# Mutating a minibinder against a MarR family regulator

The starting design is a 69-residue minibinder with three helices, modelled against a DNA-binding MarR family transcriptional regulator from Pseudomonadota. All structures and binding effects here are model predictions, so experiments might show something different.

Target sequence: MIKDQSWLTDASPCCATAMRKASRRLTQFYDDALAYSGIRSTQYAILAELNRRPMFPPTMQELADVMVMDRSALGHNLRPLERDGLLTLRQSNSDRRRRHVVLTQKGTEKAREAEQLWRTAQNRFVALFGEPNAAELRATLLEIAYDDRLSTLKY

Starting design: MDPKVLELADKIKNAMLEYRRTGEYKYYSDAVDYFHEAMDYIGENGIDESVIEELKAKVIAEVEEAENQ

Computed backbone of the complex, before any changes:
């Protein structure tokens, strides 16, 4: 299957479309591995970021920036996590406008549980795709994700 | 940097290191509480808000240094 590359000539040349196809395939792959945790891979990504070292609880805007999400999309993603008691929004007394996203004890436990399942998926993907290929893929995708030229370029 | 902010930075650092060593939520909660205390102190004393980012950078560097030993 992977060595048969007839799809290269038949598929759309659009980079964005290719990325979305790969994203859909990988999301399912990681979601399947996370099934016993009761959270999806996109939810795990948020919990893992909140638990990443070294850490400070981010503001809503800081988390949106790190996750490369608009503020509205982040809010929609946080709502079920907050409803399930995995995180809360905490306000400082001196800056009532600024809310920080803080893990609860349940949230830290869920993040740790899900990390073990995630590690299994990560190891399997790297084994299937090849370690050098996976490293190069990750580097390229992060370069695109954090390239300010793509967010500020105007036609 | 203000001596109180430095004291709180050290408390945040130690709580973060204990959280990573033990996995006990109390240390995560302590780090968050100290951080909010630092933000409140900075705001209440008219200290420039840029000090918040300086505090974060200092703690991050020190935690990374401690974990690489």

Helices 1 and 3 of the binder flank the target loop from R53 to P57, gathering several side chains around target F56. Helix 2 runs along the strands bearing target R90, H100 and V102, and reaches the loop at target N93 and S94.

## Round 1: E to M at position 49

With E to M applied, predicted binding is maintained. In helix 3, binder E49 forms a salt bridge with target R98 but also lies near the like-charged target D95. Methionine finds no steady partner, so losing an attraction and a repulsion together may even out. The starting design remains the reference, meaning the best design so far.

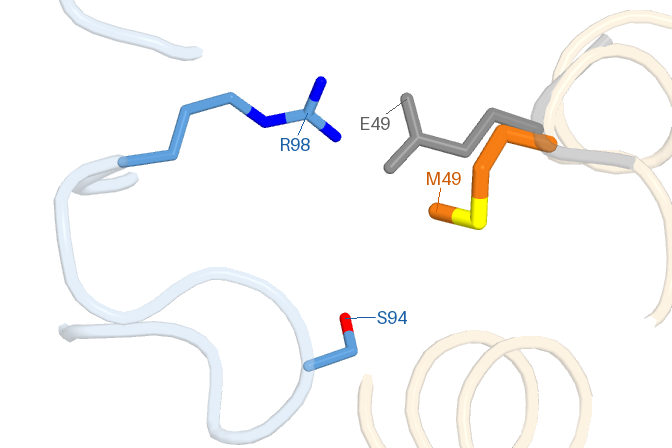
E to M at position 49 beside target S94 and R98, with the old side chain gray, the new one orange and target residues blue. These views use one predicted model apiece and draw its polar contacts as dashes; a bond that most other predictions lack is treated as absent in the text.

## Round 2: I to W at position 60

After I to W, the binder is expected to lose affinity relative to the reference. Binder I60, in helix 3, rests against target P54 and F56. Tryptophan meets target M55 instead, and binder D40 loses a hydrogen bond to target S94. The indole is probably too bulky for isoleucine's niche, and I60 stays.

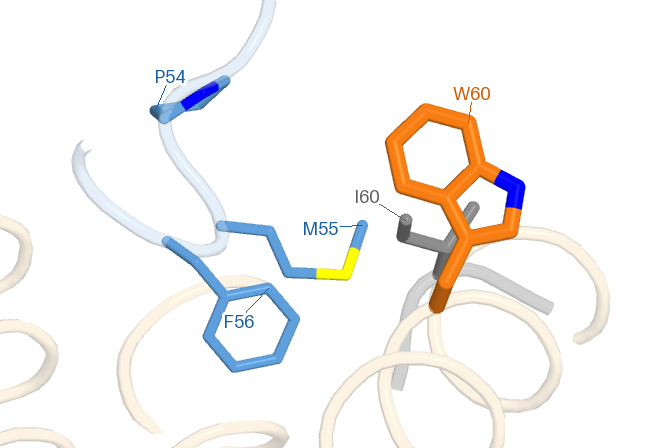
I to W at position 60, with target P54, M55 and F56.

## Round 3: H to F at position 36

In the H to F variant, predicted recognition of the target improves over the reference. Binder H36, in helix 2, lies against target R90, S92 and H100. Phenylalanine keeps these neighbors and adds target Q91, although binder D40 loses a hydrogen bond to target S94. A nonpolar ring plausibly covers this surface better and costs less to pull out of water. F36 joins the reference.

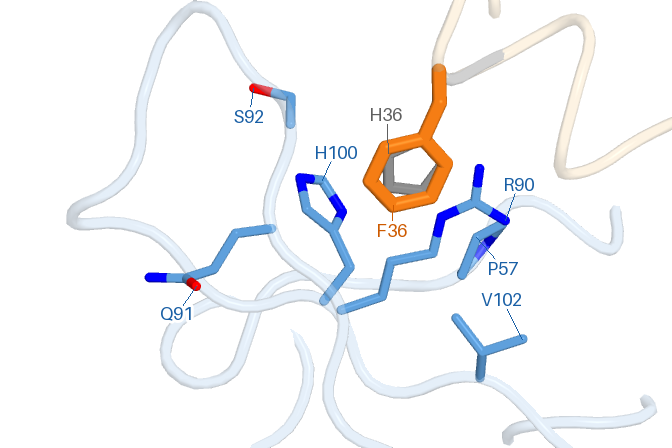
H to F at position 36, with target P57, R90, Q91, S92, H100 and V102.

## Round 4: D to Q at position 33

With D to Q applied, modelled binding holds steady. The salt bridge from binder D33 in helix 2 to target R90 becomes a hydrogen bond, suggesting that a neutral polar partner serves this arginine about as well. The reference keeps D33.

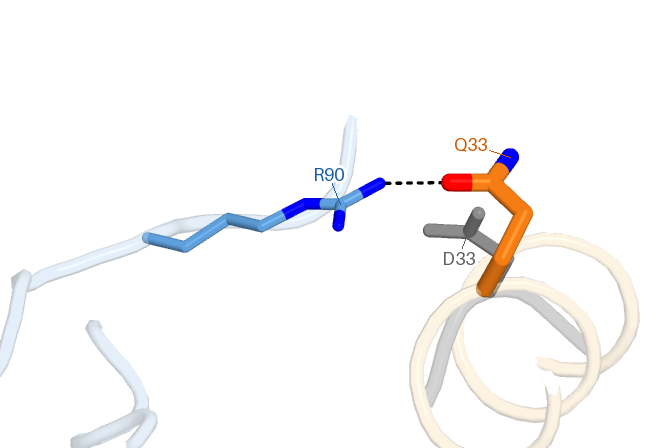
D to Q at position 33, with target R90.

## Round 5: K to M at position 56

After K to M, computed affinity falls below that of the reference. Binder K56, in helix 3, leans on target F56 and pairs its charge with target E62. Methionine keeps only the F56 contact, while binder I12 and M16 leave that ring and gain contacts with target M55 and P54, respectively. The missing salt bridge, the rearrangement or both could be responsible. K56 stays.

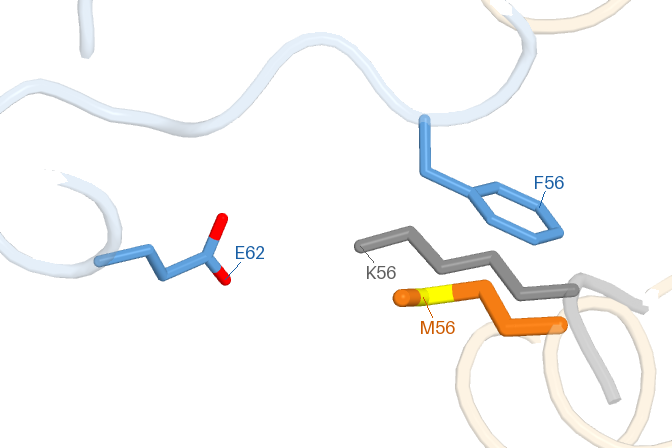
K to M at position 56, with target F56 and E62.

## Round 6: E to L at position 49

In the E to L variant, predicted recognition is about equal to that of the reference. Like methionine, leucine gives up the salt bridge to target R98, removes the charge near target D95 and makes no lasting contact. A hydrophobic side chain seems to have nothing to grip here, and E49 is retained.

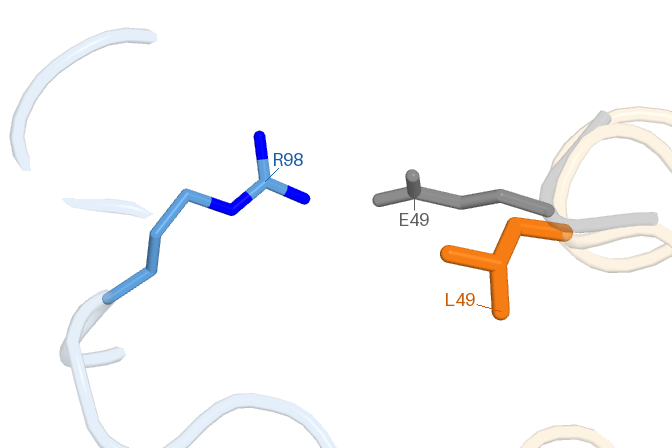
E to L at position 49, with target R98.

## Round 7: R to M at position 20

With R to M applied, binding is expected to stay much the same. In the reference, binder R20 in helix 1 touches target R53, bringing two positive charges together. Methionine loses the contact along with the repulsion, which may offset each other. The mutation is not carried forward.

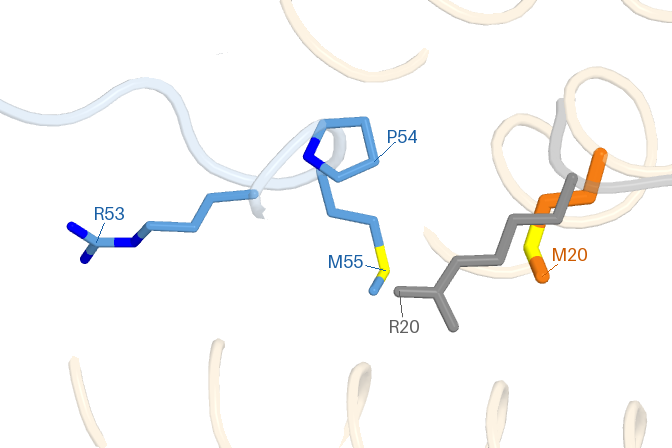
R to M at position 20, with target R53, P54 and M55.

## Round 8: D to T at position 40

After D to T, predicted affinity is on a par with the reference. Binder D40, in helix 2, hydrogen-bonds to target N93 and to the backbone of target N93 and S94. Threonine only grazes that loop, and binder Y19 loses its hydrogen bond to target N51. These bonds may add little net stability because water competes for the same groups. D40 stays.

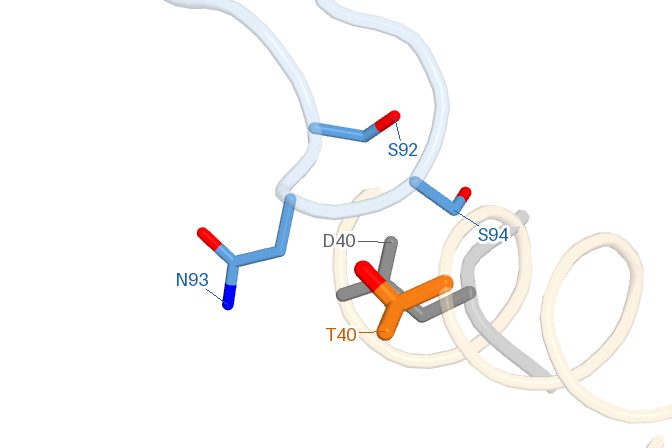
D to T at position 40, with target S92, N93 and S94.

## Round 9: V to E at position 32

In the V to E variant, modelled recognition is poorer than in the reference. Binder V32, in helix 2, nestles against the nonpolar target P57 and V102. Glutamate keeps the V102 contact and gains a salt bridge with target R90, but loses P57. The new ion pair probably cannot repay the cost of placing a charge on this hydrophobic patch. V32 is retained.

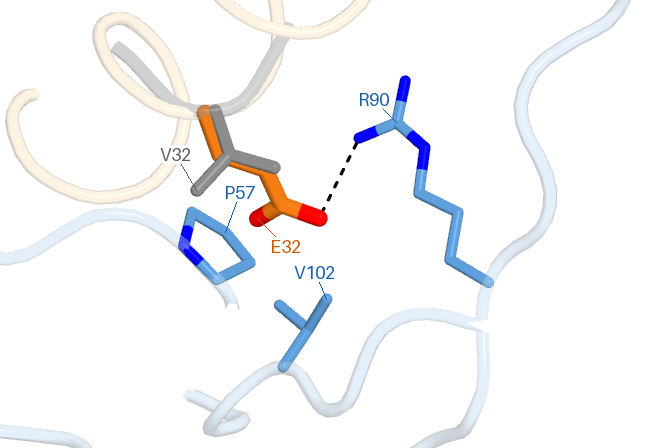
V to E at position 32, with target P57, R90 and V102.

## Round 10: I to V at position 60

With I to V applied, computed binding is maintained. Valine is one carbon smaller and only brushes target P54 and F56. Taken with the tryptophan result, this suggests that the site tolerates a small trim more readily than a large addition. The reference keeps I60.

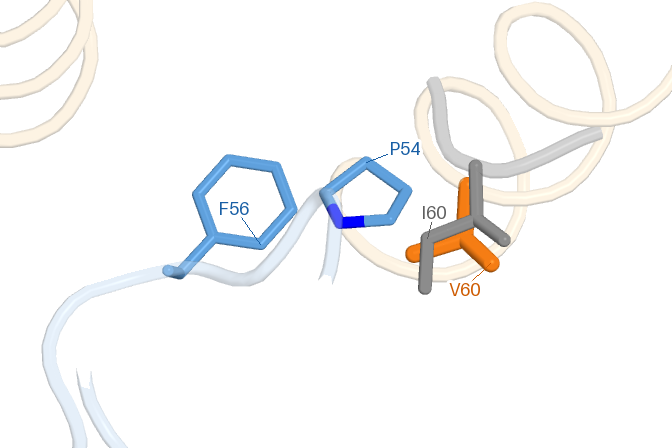
I to V at position 60, with target P54 and F56.

## Round 11: Y to E at position 25

After Y to E, the binder shows a predicted loss in affinity. Binder Y25, in helix 2, hydrogen-bonds to the backbone of target L103 and lies along target T104, Q105 and T108. Glutamate forms salt bridges with target R53 and R112 but lets go of L103 and T104.

Elsewhere, binder Y19 and Y28 pick up target R53, Y19 loses its hydrogen bonds to target N51 and R112, and binder M16 leaves target F56. The new charge pairs apparently do not make up for the tyrosine and the arrangement it supports. Y25 stays.

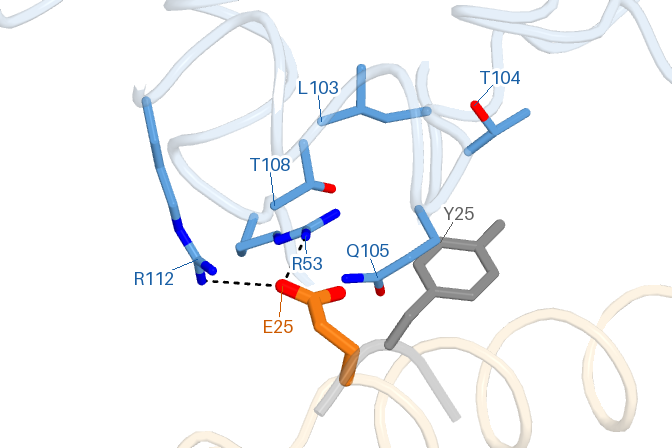
Y to E at position 25, with target R53, L103, T104, Q105, T108 and R112.

## Round 12: I to L at position 12

In the I to L variant, recognition is predicted to match the reference. Both isomers reach target F56 from helix 1, so the branching of the side chain seems to matter little. I12 is retained.

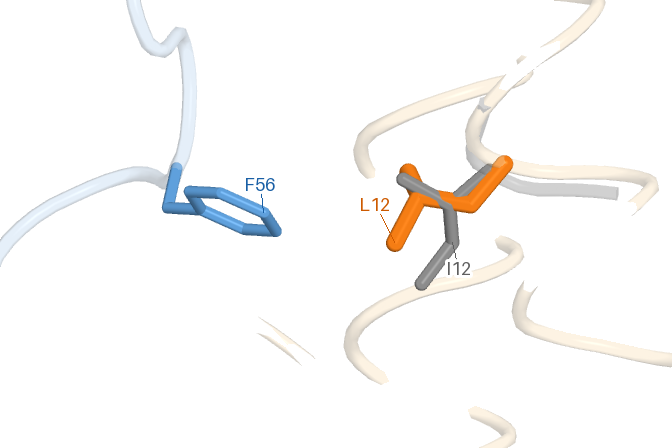
I to L at position 12, with target F56.

## Round 13: I to R at position 12

With I to R applied, modelled binding is essentially unchanged. Arginine lies against target M55 instead of F56. Binder M16 trades target F56 for P54, binder R20 parts from target R53, and binder Y28 gains a hydrogen bond to the backbone of target L50. The interface appears able to adjust around a long, charged side chain here. The reference keeps I12.

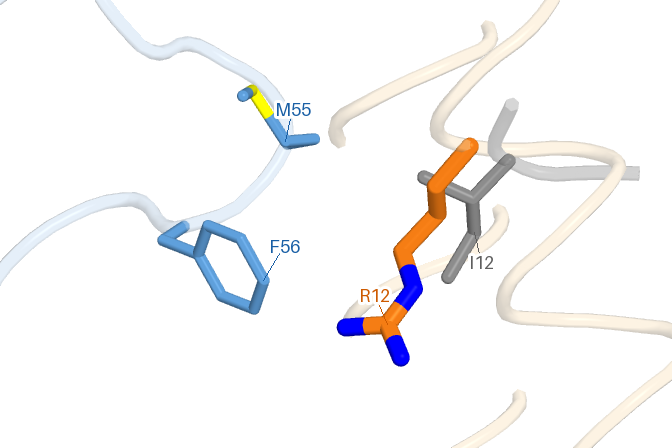
I to R at position 12, with target M55 and F56.

## Round 14: Y to L at position 28

After Y to L, the binder is expected to gain affinity over the reference. In the reference, binder Y28 in helix 2 contacts target M55 and L103, whereas leucine meets target P54. Binder I12 and V32 gain target M55, and binder M16 moves from target F56 to P54. Binder R20 no longer crowds the like-charged target R53, though binder Y19 loses its hydrogen bond to target N51.

The smaller side chain may let the target loop settle more snugly. Similar helix 1 shifts bring no gain in rounds 5 and 13, so they alone are unlikely to explain the result. L28 joins F36 in the reference.

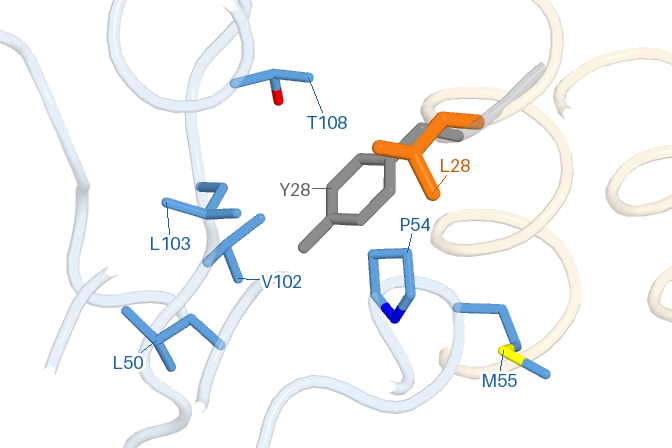
Y to L at position 28, with target L50, P54, M55, V102, L103 and T108.

## Round 15: K to Y at position 56

In the K to Y variant, computed recognition is level with the reference. Tyrosine keeps the contact with target F56 and loses the salt bridge to target E62, while binder E53 is no longer close to that like charge. Binder Y25 and D40 gain contacts with target T108 and S94, respectively, and binder M16 loses target P54.

The salt bridge therefore looks replaceable. An aromatic ring may compensate where methionine does not, although the two are tried on different references. K56 stays.

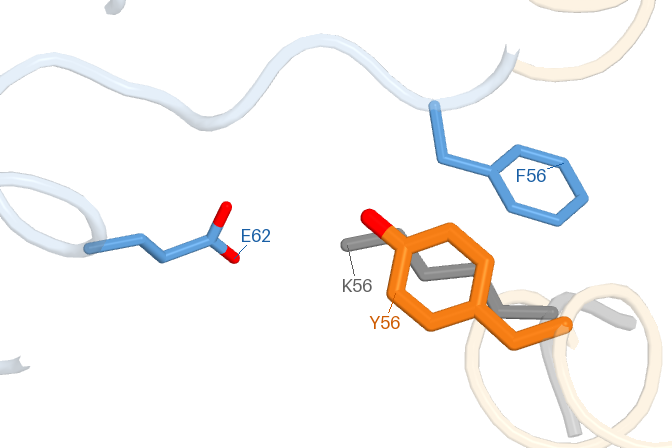
K to Y at position 56, with target F56 and E62.

## Round 16: M to Y at position 16

With M to Y applied, predicted binding is enhanced. Both side chains reach from helix 1 to target P54 and M55, and binder Y25 gains a contact with target T108. The unchanged partners at position 16 leave the gain largely unexplained, though aromatic rings often sit well against proline and methionine. Y16 joins the reference.

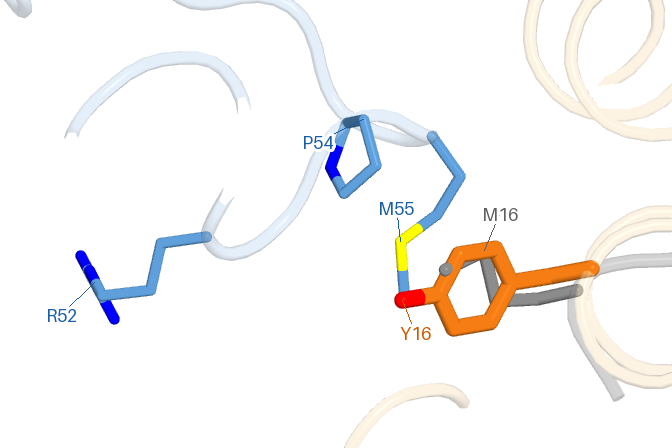
M to Y at position 16, with target R52, P54 and M55.

## The design carrying Y16, L28 and F36

The best design overall combines H to F at position 36, Y to L at position 28 and M to Y at position 16. It is predicted to bind far better than the starting design, and its interface is modelled with confidence.

Final design: MDPKVLELADKIKNAYLEYRRTGEYKYLSDAVDYFFEAMDYIGENGIDESVIEELKAKVIAEVEEAENQ

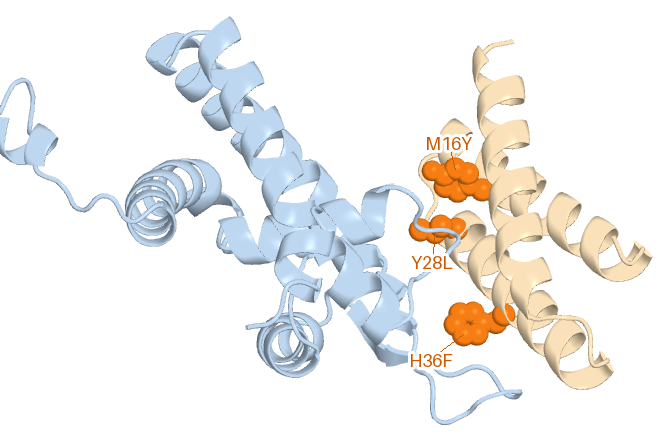
The whole final complex, with the target pale blue, the binder pale orange and the side chains that differ from the start as orange spheres.

## What this target wants from a binder

The predictions favor well-fitted nonpolar contact with the target loop from P54 to P57 and the neighboring strands. On the binder, that means tyrosine at 16 and leucine at 28 against target P54 and M55, valine at 32 beside target P57, and phenylalanine at 36 over target R90 and H100. Binder Y25 adds a hydrogen bond to the target backbone. Around target F56, the predictions favor isoleucine or valine at binder position 60 and lysine or tyrosine at 56.

Binder positions 12, 20, 33, 40 and 49 accept the substitutions tried without predicted benefit. The models disfavor tryptophan at 60, methionine at 56 and glutamate at 25 or 32. Although the site is rich in arginines, giving up a fitted aromatic or aliphatic side chain to pair with them lowers predicted binding in both cases tried.